# Refining a nanobody against ribosomal protein uL18

Target, from bacterial large ribosomal subunit protein uL18: MISTKRAEIRSLRRRLRVKKRLKGTAERPRLVVFRSNKQIYAQLVNDQAGKVLTGCSSLTEELKPQIKNGMKKVEVSKLVGQVLADKAKAKGINQVVFDRSLYLYHGRVKALAEGAREGGLKF

Starting nanobody: EVQLVESGGGLVQAGESLRLSCAASGSISSANALGWYRQPPGKQREGVAAIILGDDLEYAESVKGRFAISKANAKNTVYLQMNSLRPEDTAVYYCKVLLGGRYYWGQGTQVTVSS

This is the structural model for those sequences.
Amino acid sequence: MISTKRAEIRSLRRRLRVKKRLKGTAERPRLVVFRSNKQIYAQLVNDQAGKVLTGCSSLTEELKPQIKNGMKKVEVSKLVGQVLADKAKAKGINQVVFDRSLYLYHGRVKALAEGAREGGLKF
Amino acid sequence: EVQLVESGGGLVQAGESLRLSCAASGSISSANALGWYRQPPGKQREGVAAIILGDDLEYAESVKGRFAISKANAKNTVYLQMNSLRPEDTAVYYCKVLLGGRYYWGQGTQVTVSS
């Protein structure tokens, strides 16, 4: 009984540490990627405040000058990461927590992350 | 390939103004981002101001209301007007351009603000 309670408390503490590590803040927001067959989206999320701080997508308006040249999906994904990073850096955001929960780290997701790193985000 | 050259740095007294220029060797009219960064003594490089996607102006909180970013496409030049300068603004200031999927950086110009 007593040792079972201690095990439950340790397990709860581990779960809280993991949630805290992944939880986005204003200084270290959570970088979340969503993708479909045609589009890729990325957001910086402050989980503490329940707010999206900024974002960038492959939708034409934000990336129109580069996309009009028929860029491949991987190249567009990298550009999305680059623009997201420039937005973030201008706001004083230098580091993020990359959320890998939805997709494997390859292809368009990897390209977006590489673009964000090239733009100066740490993760 | 684009080359960037910053100018306009120098030594000024607190409360004074400086205008930095960043001359590009080619057109910047289609750049996805144009920005100014700074590296204070002993600190990491930090963002100061940016023009995102042609006309979205972003500023660091520490410079809002004091600094203004602008561009002259006809001159291929990005500017940073720095007003009400403080000793904390002392840094090497760098110009950065995102164009054609590539980043270009200037060499930096020193700004020193004495009290």

The site is mostly helical, taking in target residues E62, L63 and Q66, a face running from L79 to K91, and E118 and G119. All three of the nanobody's binding loops (CDRs) and part of its framework meet this surface. Every structure and binding outcome here is predicted by computer, not measured.

Each candidate is made from and compared with the incumbent, the best design so far. Residues belong to the nanobody unless marked as the target's.

## 1. Y103H

In CDR3, Y103 lies against target Q82, D86, E118 and G119, hydrogen bonding to D86 and the Q82 backbone. Can histidine take its place?

The replacement is predicted to destabilize the complex and is dropped. No reliable pose emerges, but the smaller ring probably cannot span the same contacts.

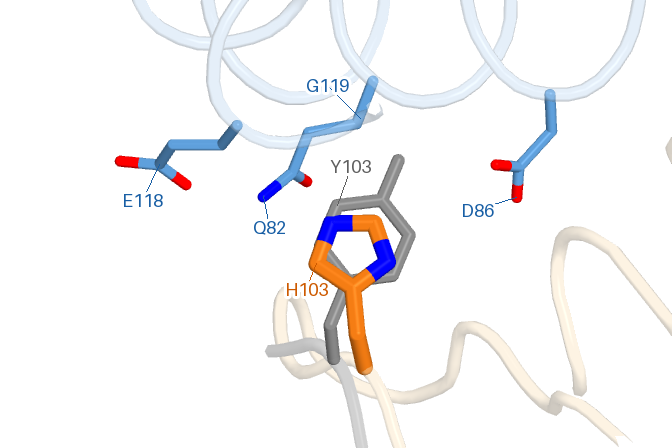
Y103H beside target Q82, D86, E118 and G119, with the old side chain gray, the new one orange and target residues blue. The close-ups each come from a single predicted structure, whose polar contacts are dashed; the text counts only contacts that most of the models share.

## 2. N32P and G101D

N32 in CDR1 hydrogen bonds to target Q66 and touches target L79, while the backbone of G101 in CDR3 bonds to target Q82. What follows from proline and aspartate?

Together they are predicted to destabilize the complex, so the incumbent stays. Proline cannot form asparagine's bond, and aspartate may strain CDR3; either could be responsible.

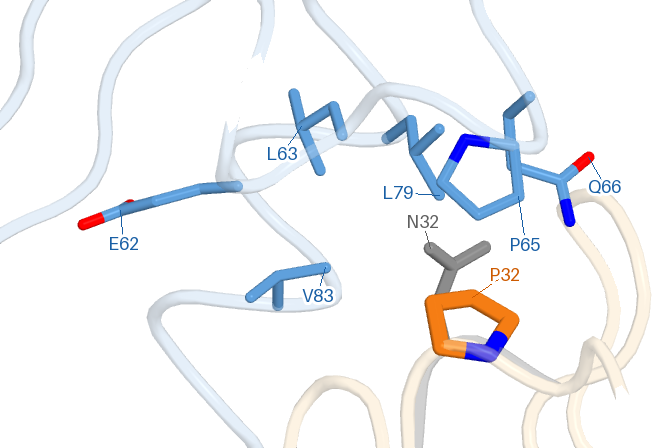
N32P overlaid on the incumbent's pose, near target Q66 and L79.

## 3. L53I

L53 in CDR2 rests against target E62 and L63. Does switching to its isomer matter?

Isoleucine is predicted to destabilize the complex, and leucine remains. Branching closer to the backbone may spoil the fit, although the new contacts are uncertain.

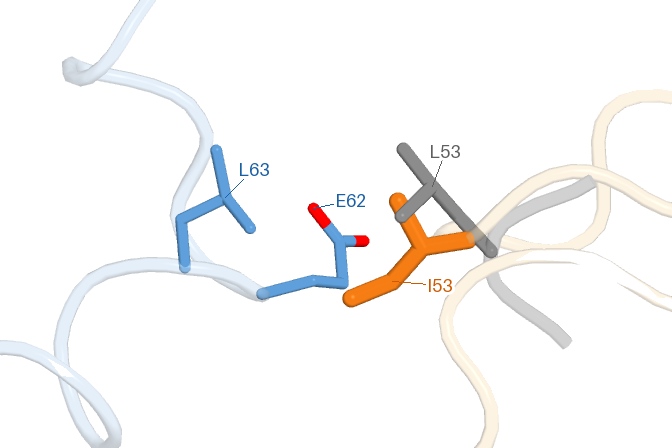
L53I beside target E62 and L63.

## 4. I52N and G100Q

I52 in CDR2 leans on target D86 and K87, whereas G100 in CDR3 has no consistent partner. How do two amide side chains fare?

This candidate is predicted to destabilize the complex and is set aside. Asparagine may pack poorly against the carbon portions of those target side chains, though glutamine could also contribute.

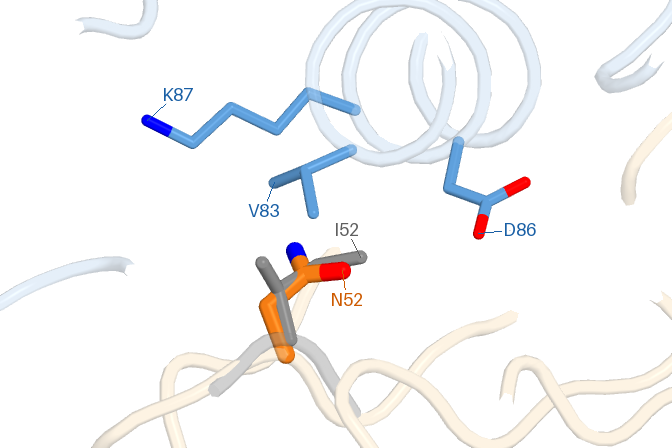
I52N superimposed on the incumbent's pose, near target V83, D86 and K87.

## 5. G100T and G101I

Of these CDR3 glycines, only G101 steadily engages the target, through its backbone bond to target Q82. What if both gain branched side chains?

The pair is predicted to destabilize the complex, so both glycines stay. The loop may need backbone angles that branched residues resist.

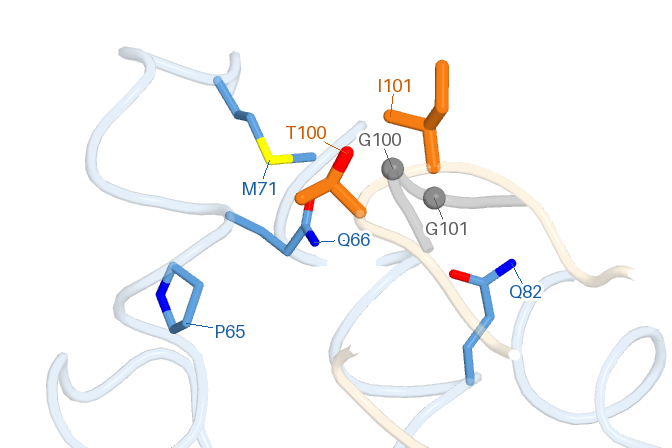
G100T and G101I on the incumbent's pose, near target P65, Q66, M71 and Q82.

## 6. L98R and Y103F

L98 in CDR3 touches target Q82, and Y103 hydrogen bonds to target Q82 and D86. What do arginine and phenylalanine do?

They are predicted to destabilize the complex, and neither is kept. Phenylalanine lacks tyrosine's bonding hydroxyl and arginine may be too long, but their effects cannot be separated.

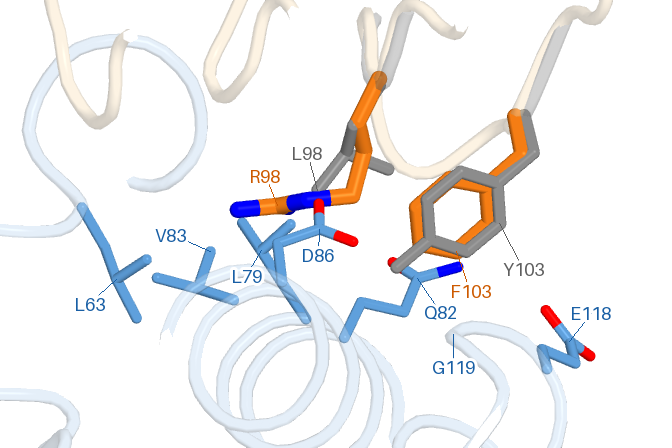
L98R and Y103F overlaid on the incumbent's pose, near target Q82, D86 and E118.

## 7. L98Y

What happens when tyrosine alone replaces the leucine lying against target Q82?

L98Y is predicted to destabilize the complex, leaving the incumbent in place. With no dependable pose to inspect, crowding by the long aromatic side chain is only a plausible explanation.

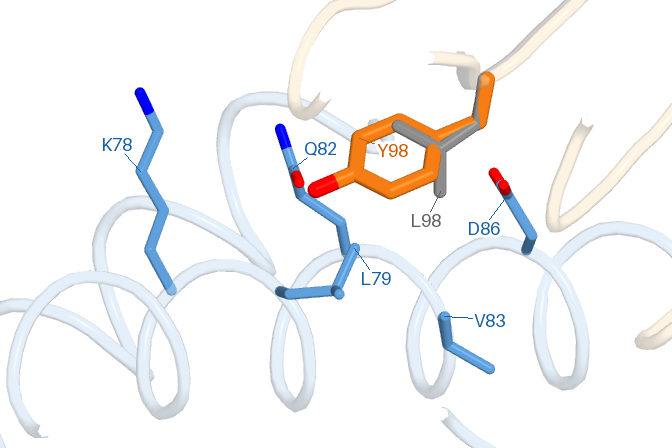
L98Y on the incumbent's pose, near target L79, Q82 and D86.

## 8. Y59D

Y59 in CDR2 only grazes target A90 and K91. Does an acid suit this spot near a lysine?

Aspartate is predicted to destabilize the complex and is discarded. Tyrosine's faint contacts do not explain the result.

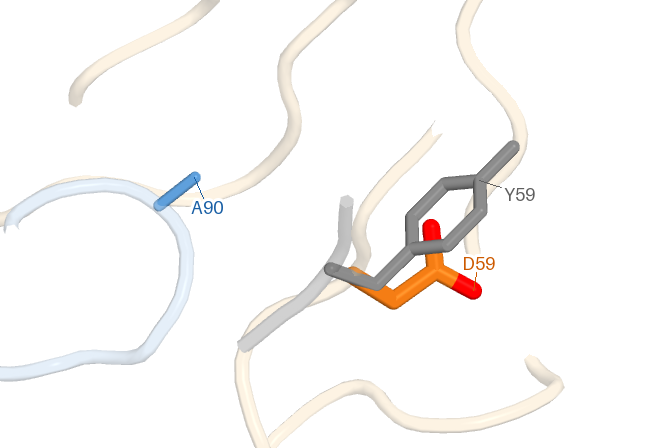
Y59D superimposed on the incumbent's pose, near target A90.

## 9. L53H

Can histidine stand in for L53 against target E62 and L63?

Leucine stays, because histidine is predicted to destabilize the complex. A flat, polar ring probably matches this patch less well than leucine's hydrocarbon tip.

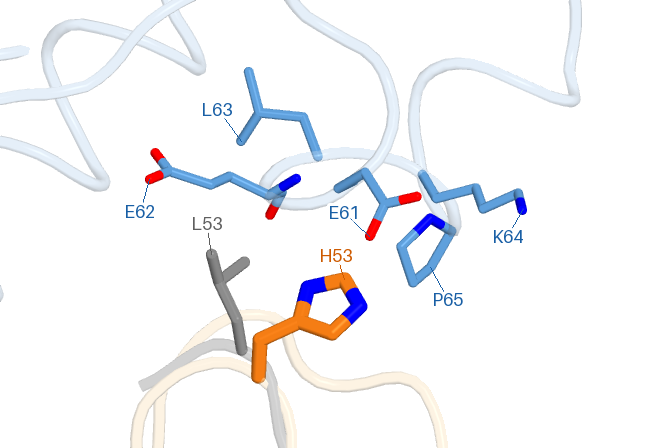
L53H on the incumbent's pose, near target E62 and L63.

## 10. L53Y and G101H

L53 meets target E62 and L63, and the G101 backbone bonds to target Q82. What is the effect of a ring at each position?

The combination is predicted to destabilize the complex and is dropped. Extra bulk might disturb the CDR2 packing, the shape of CDR3, or both.

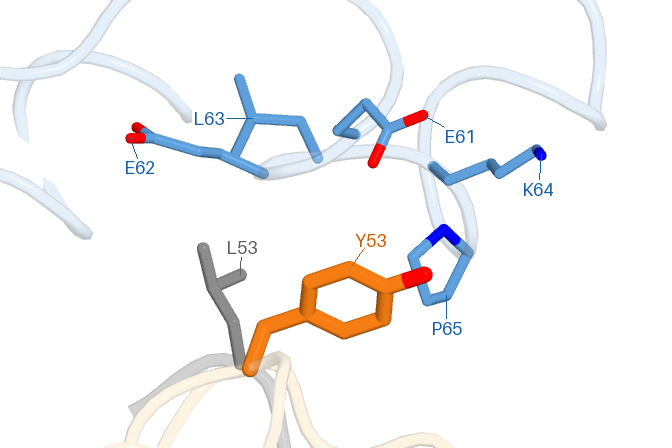
L53Y overlaid on the incumbent's pose, near target E62 and L63.

## 11. K96Q

K96 in CDR3 forms a salt bridge with target D86 and a hydrogen bond to the backbone of target G119. Will glutamine serve?

K96Q is predicted to destabilize the complex, so the starting design remains the incumbent. Glutamine can donate hydrogen bonds, but it is shorter and uncharged, and losing the salt bridge is the likely cost.

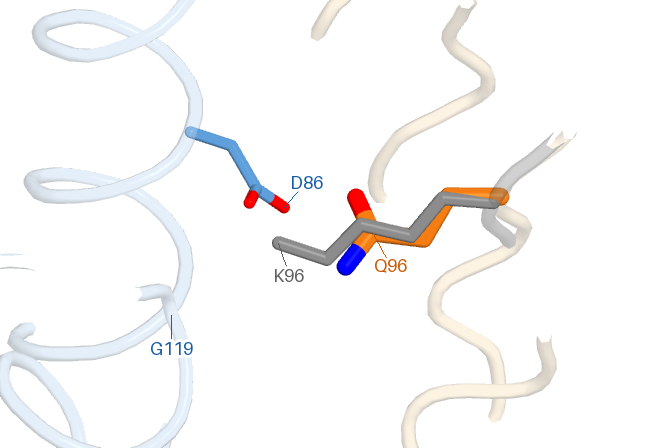
K96Q on the incumbent's pose, near target D86 and G119.

## 12. L53K

One of L53's packing partners, target E62, is acidic. How does lysine fare beside it?

This replacement is predicted to destabilize the complex and is not kept. Any attraction to the acid apparently fails to make up for leucine's fit against target E62 and L63.

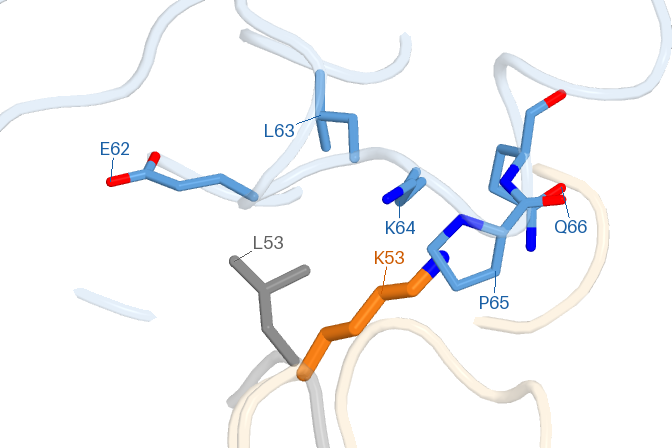
L53K superimposed on the incumbent's pose, near target E62, L63 and Q66.

## 13. L98K and G101S

The L98 side chain and G101 backbone both contact target Q82. What comes of making these positions polar?

The incumbent holds, as the pair is predicted to destabilize the complex. Lysine may fit poorly, or serine may restrict the loop; no trustworthy pose distinguishes these possibilities.

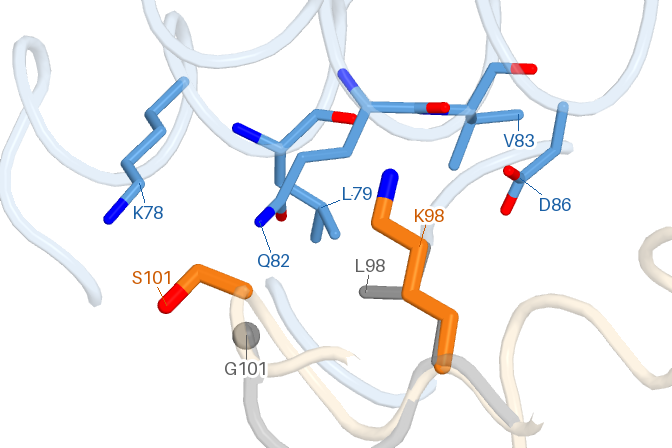
L98K and G101S on the incumbent's pose, near target K78, Q82 and D86.

## 14. K96R

K96 links target D86 to the backbone of target G119. Does a different positive side chain change anything?

Arginine is predicted to stabilize the complex greatly, and this candidate becomes the incumbent. R96 keeps the salt bridge and hydrogen bond and also presses against target G119. Elsewhere, N32 stops packing against target Q66 but still bonds to it. Arginine's broad, flat guanidinium group probably fills the space better while preserving the charge that glutamine lacks.

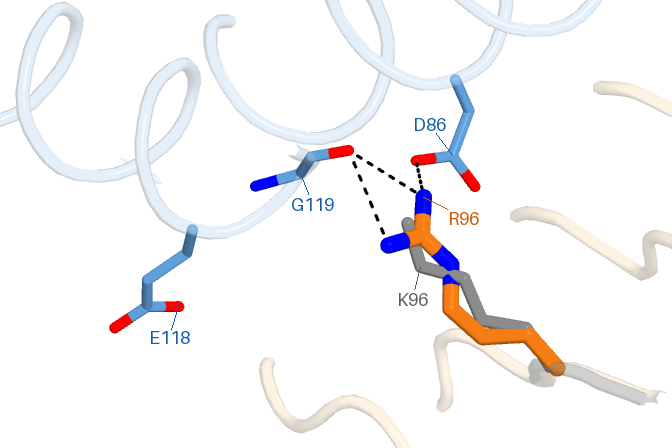
K96R beside target D86, E118 and G119.

## 15. D56E

D56 in CDR2 makes only glancing contact with target K87. What does lengthening it by one carbon do?

D56E is predicted to stabilize the complex and joins R96 in the incumbent. E56 forms a salt bridge with target K87, presumably because the longer side chain brings its carboxylate within reach.

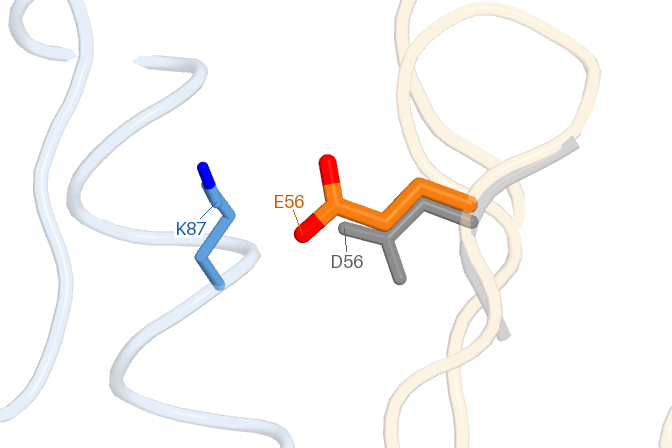
D56E beside target K87.

## 16. N32K and L98Y

N32 bonds to target Q66 and touches target L79, while L98 meets target Q82. How does the incumbent respond to lysine and tyrosine?

These replacements are predicted to destabilize the complex severely and are discarded. Tyrosine is a suspect, given candidate 7, but losing asparagine's contacts may add to the cost.

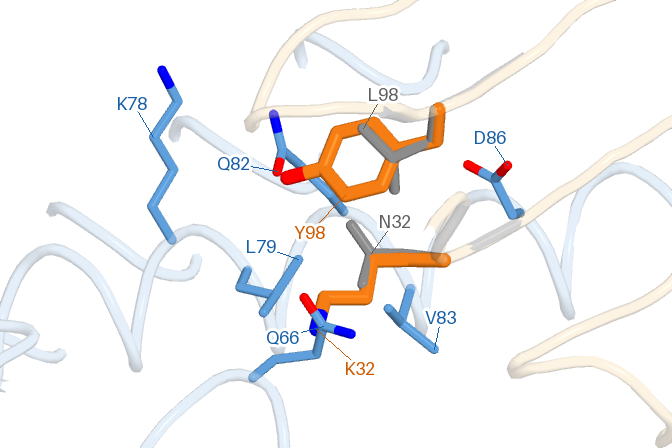
N32K and L98Y overlaid on the incumbent's pose, near target Q66, L79 and Q82.

## 17. Y59S and L98H

Y59 brushes target A90 and K91, and L98 lies against target Q82. What do serine and histidine bring?

The pair is predicted to stabilize the complex, and both enter the incumbent. H98 packs against and hydrogen bonds to target Q82 and D86, while S59 remains marginal. E58 in CDR2 gains packing against target K91, whereas N32 loses its packing against target L79, as does R96 against target G119.

A compact polar ring plausibly suits these polar neighbours better than the longer arginine, lysine or tyrosine. Neither replacement is tested alone, however, so the credit cannot be assigned.

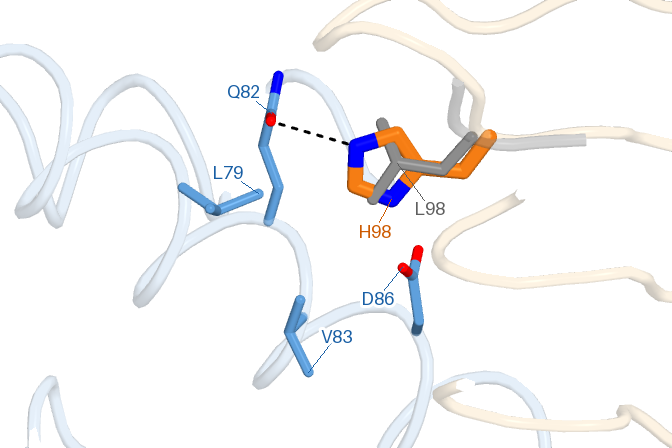
L98H beside target L79, Q82, V83 and D86.

## 18. I52N

I52 still rests on target D86 and K87. Does asparagine, introduced alone, suit these charged neighbours?

I52N is predicted to destabilize the complex sharply, so isoleucine stays. The candidate has no reliable pose. Charged side chains also have nonpolar stems, and isoleucine probably covers these in a way asparagine cannot.

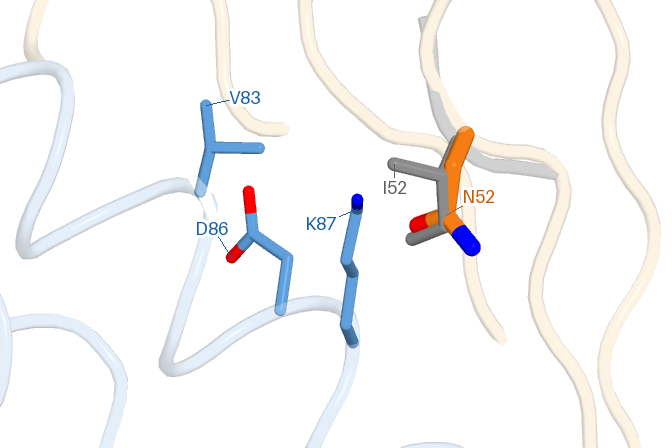
I52N on the incumbent's pose, near target V83, D86 and K87.

## What this target wants from a binder

The best design carries D56E, Y59S, K96R and L98H, which together are predicted to stabilize the complex greatly relative to the start.

Final nanobody: EVQLVESGGGLVQAGESLRLSCAASGSISSANALGWYRQPPGKQREGVAAIILGDELESAESVKGRFAISKANAKNTVYLQMNSLRPEDTAVYYCRVHLGGRYYWGQGTQVTVSS

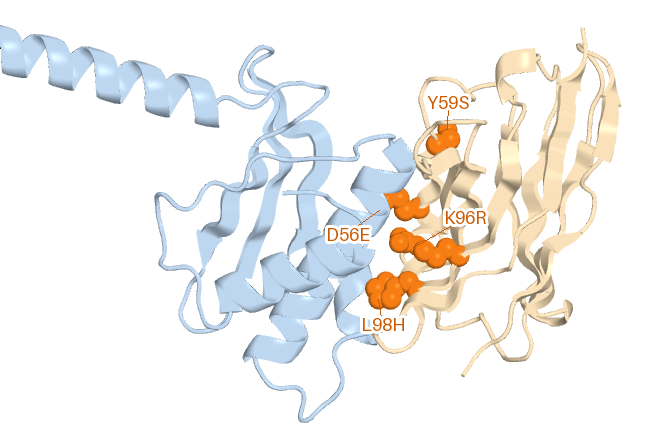
The final complex, with the target pale blue, the nanobody pale orange and side chains that differ from the start as orange spheres.

The predictions favor a polar CDR3 network around target Q82 and D86: arginine at 96 for the salt bridge, tyrosine at 103 for packing and hydrogen bonds, and histidine at 98, tested only alongside serine at 59. Glycine at 101 adds a backbone bond and seems worth keeping, although it is never replaced alone.

In CDR2, they favor isoleucine at 52 and leucine at 53 for nonpolar packing, with glutamates at 56 and 58 reaching target K87 and K91. N32 and A33 in CDR1 and framework Y37 add packing, and framework A60 forms a backbone hydrogen bond with target A90.

The predictions disfavor asparagine at 52, altered shape or charge at 53, aspartate at 59, neutral glutamine at 96, tyrosine and possibly other long side chains at 98, and histidine at 103. A nearby target charge is not reason enough to give up a well-fitted hydrophobic side chain.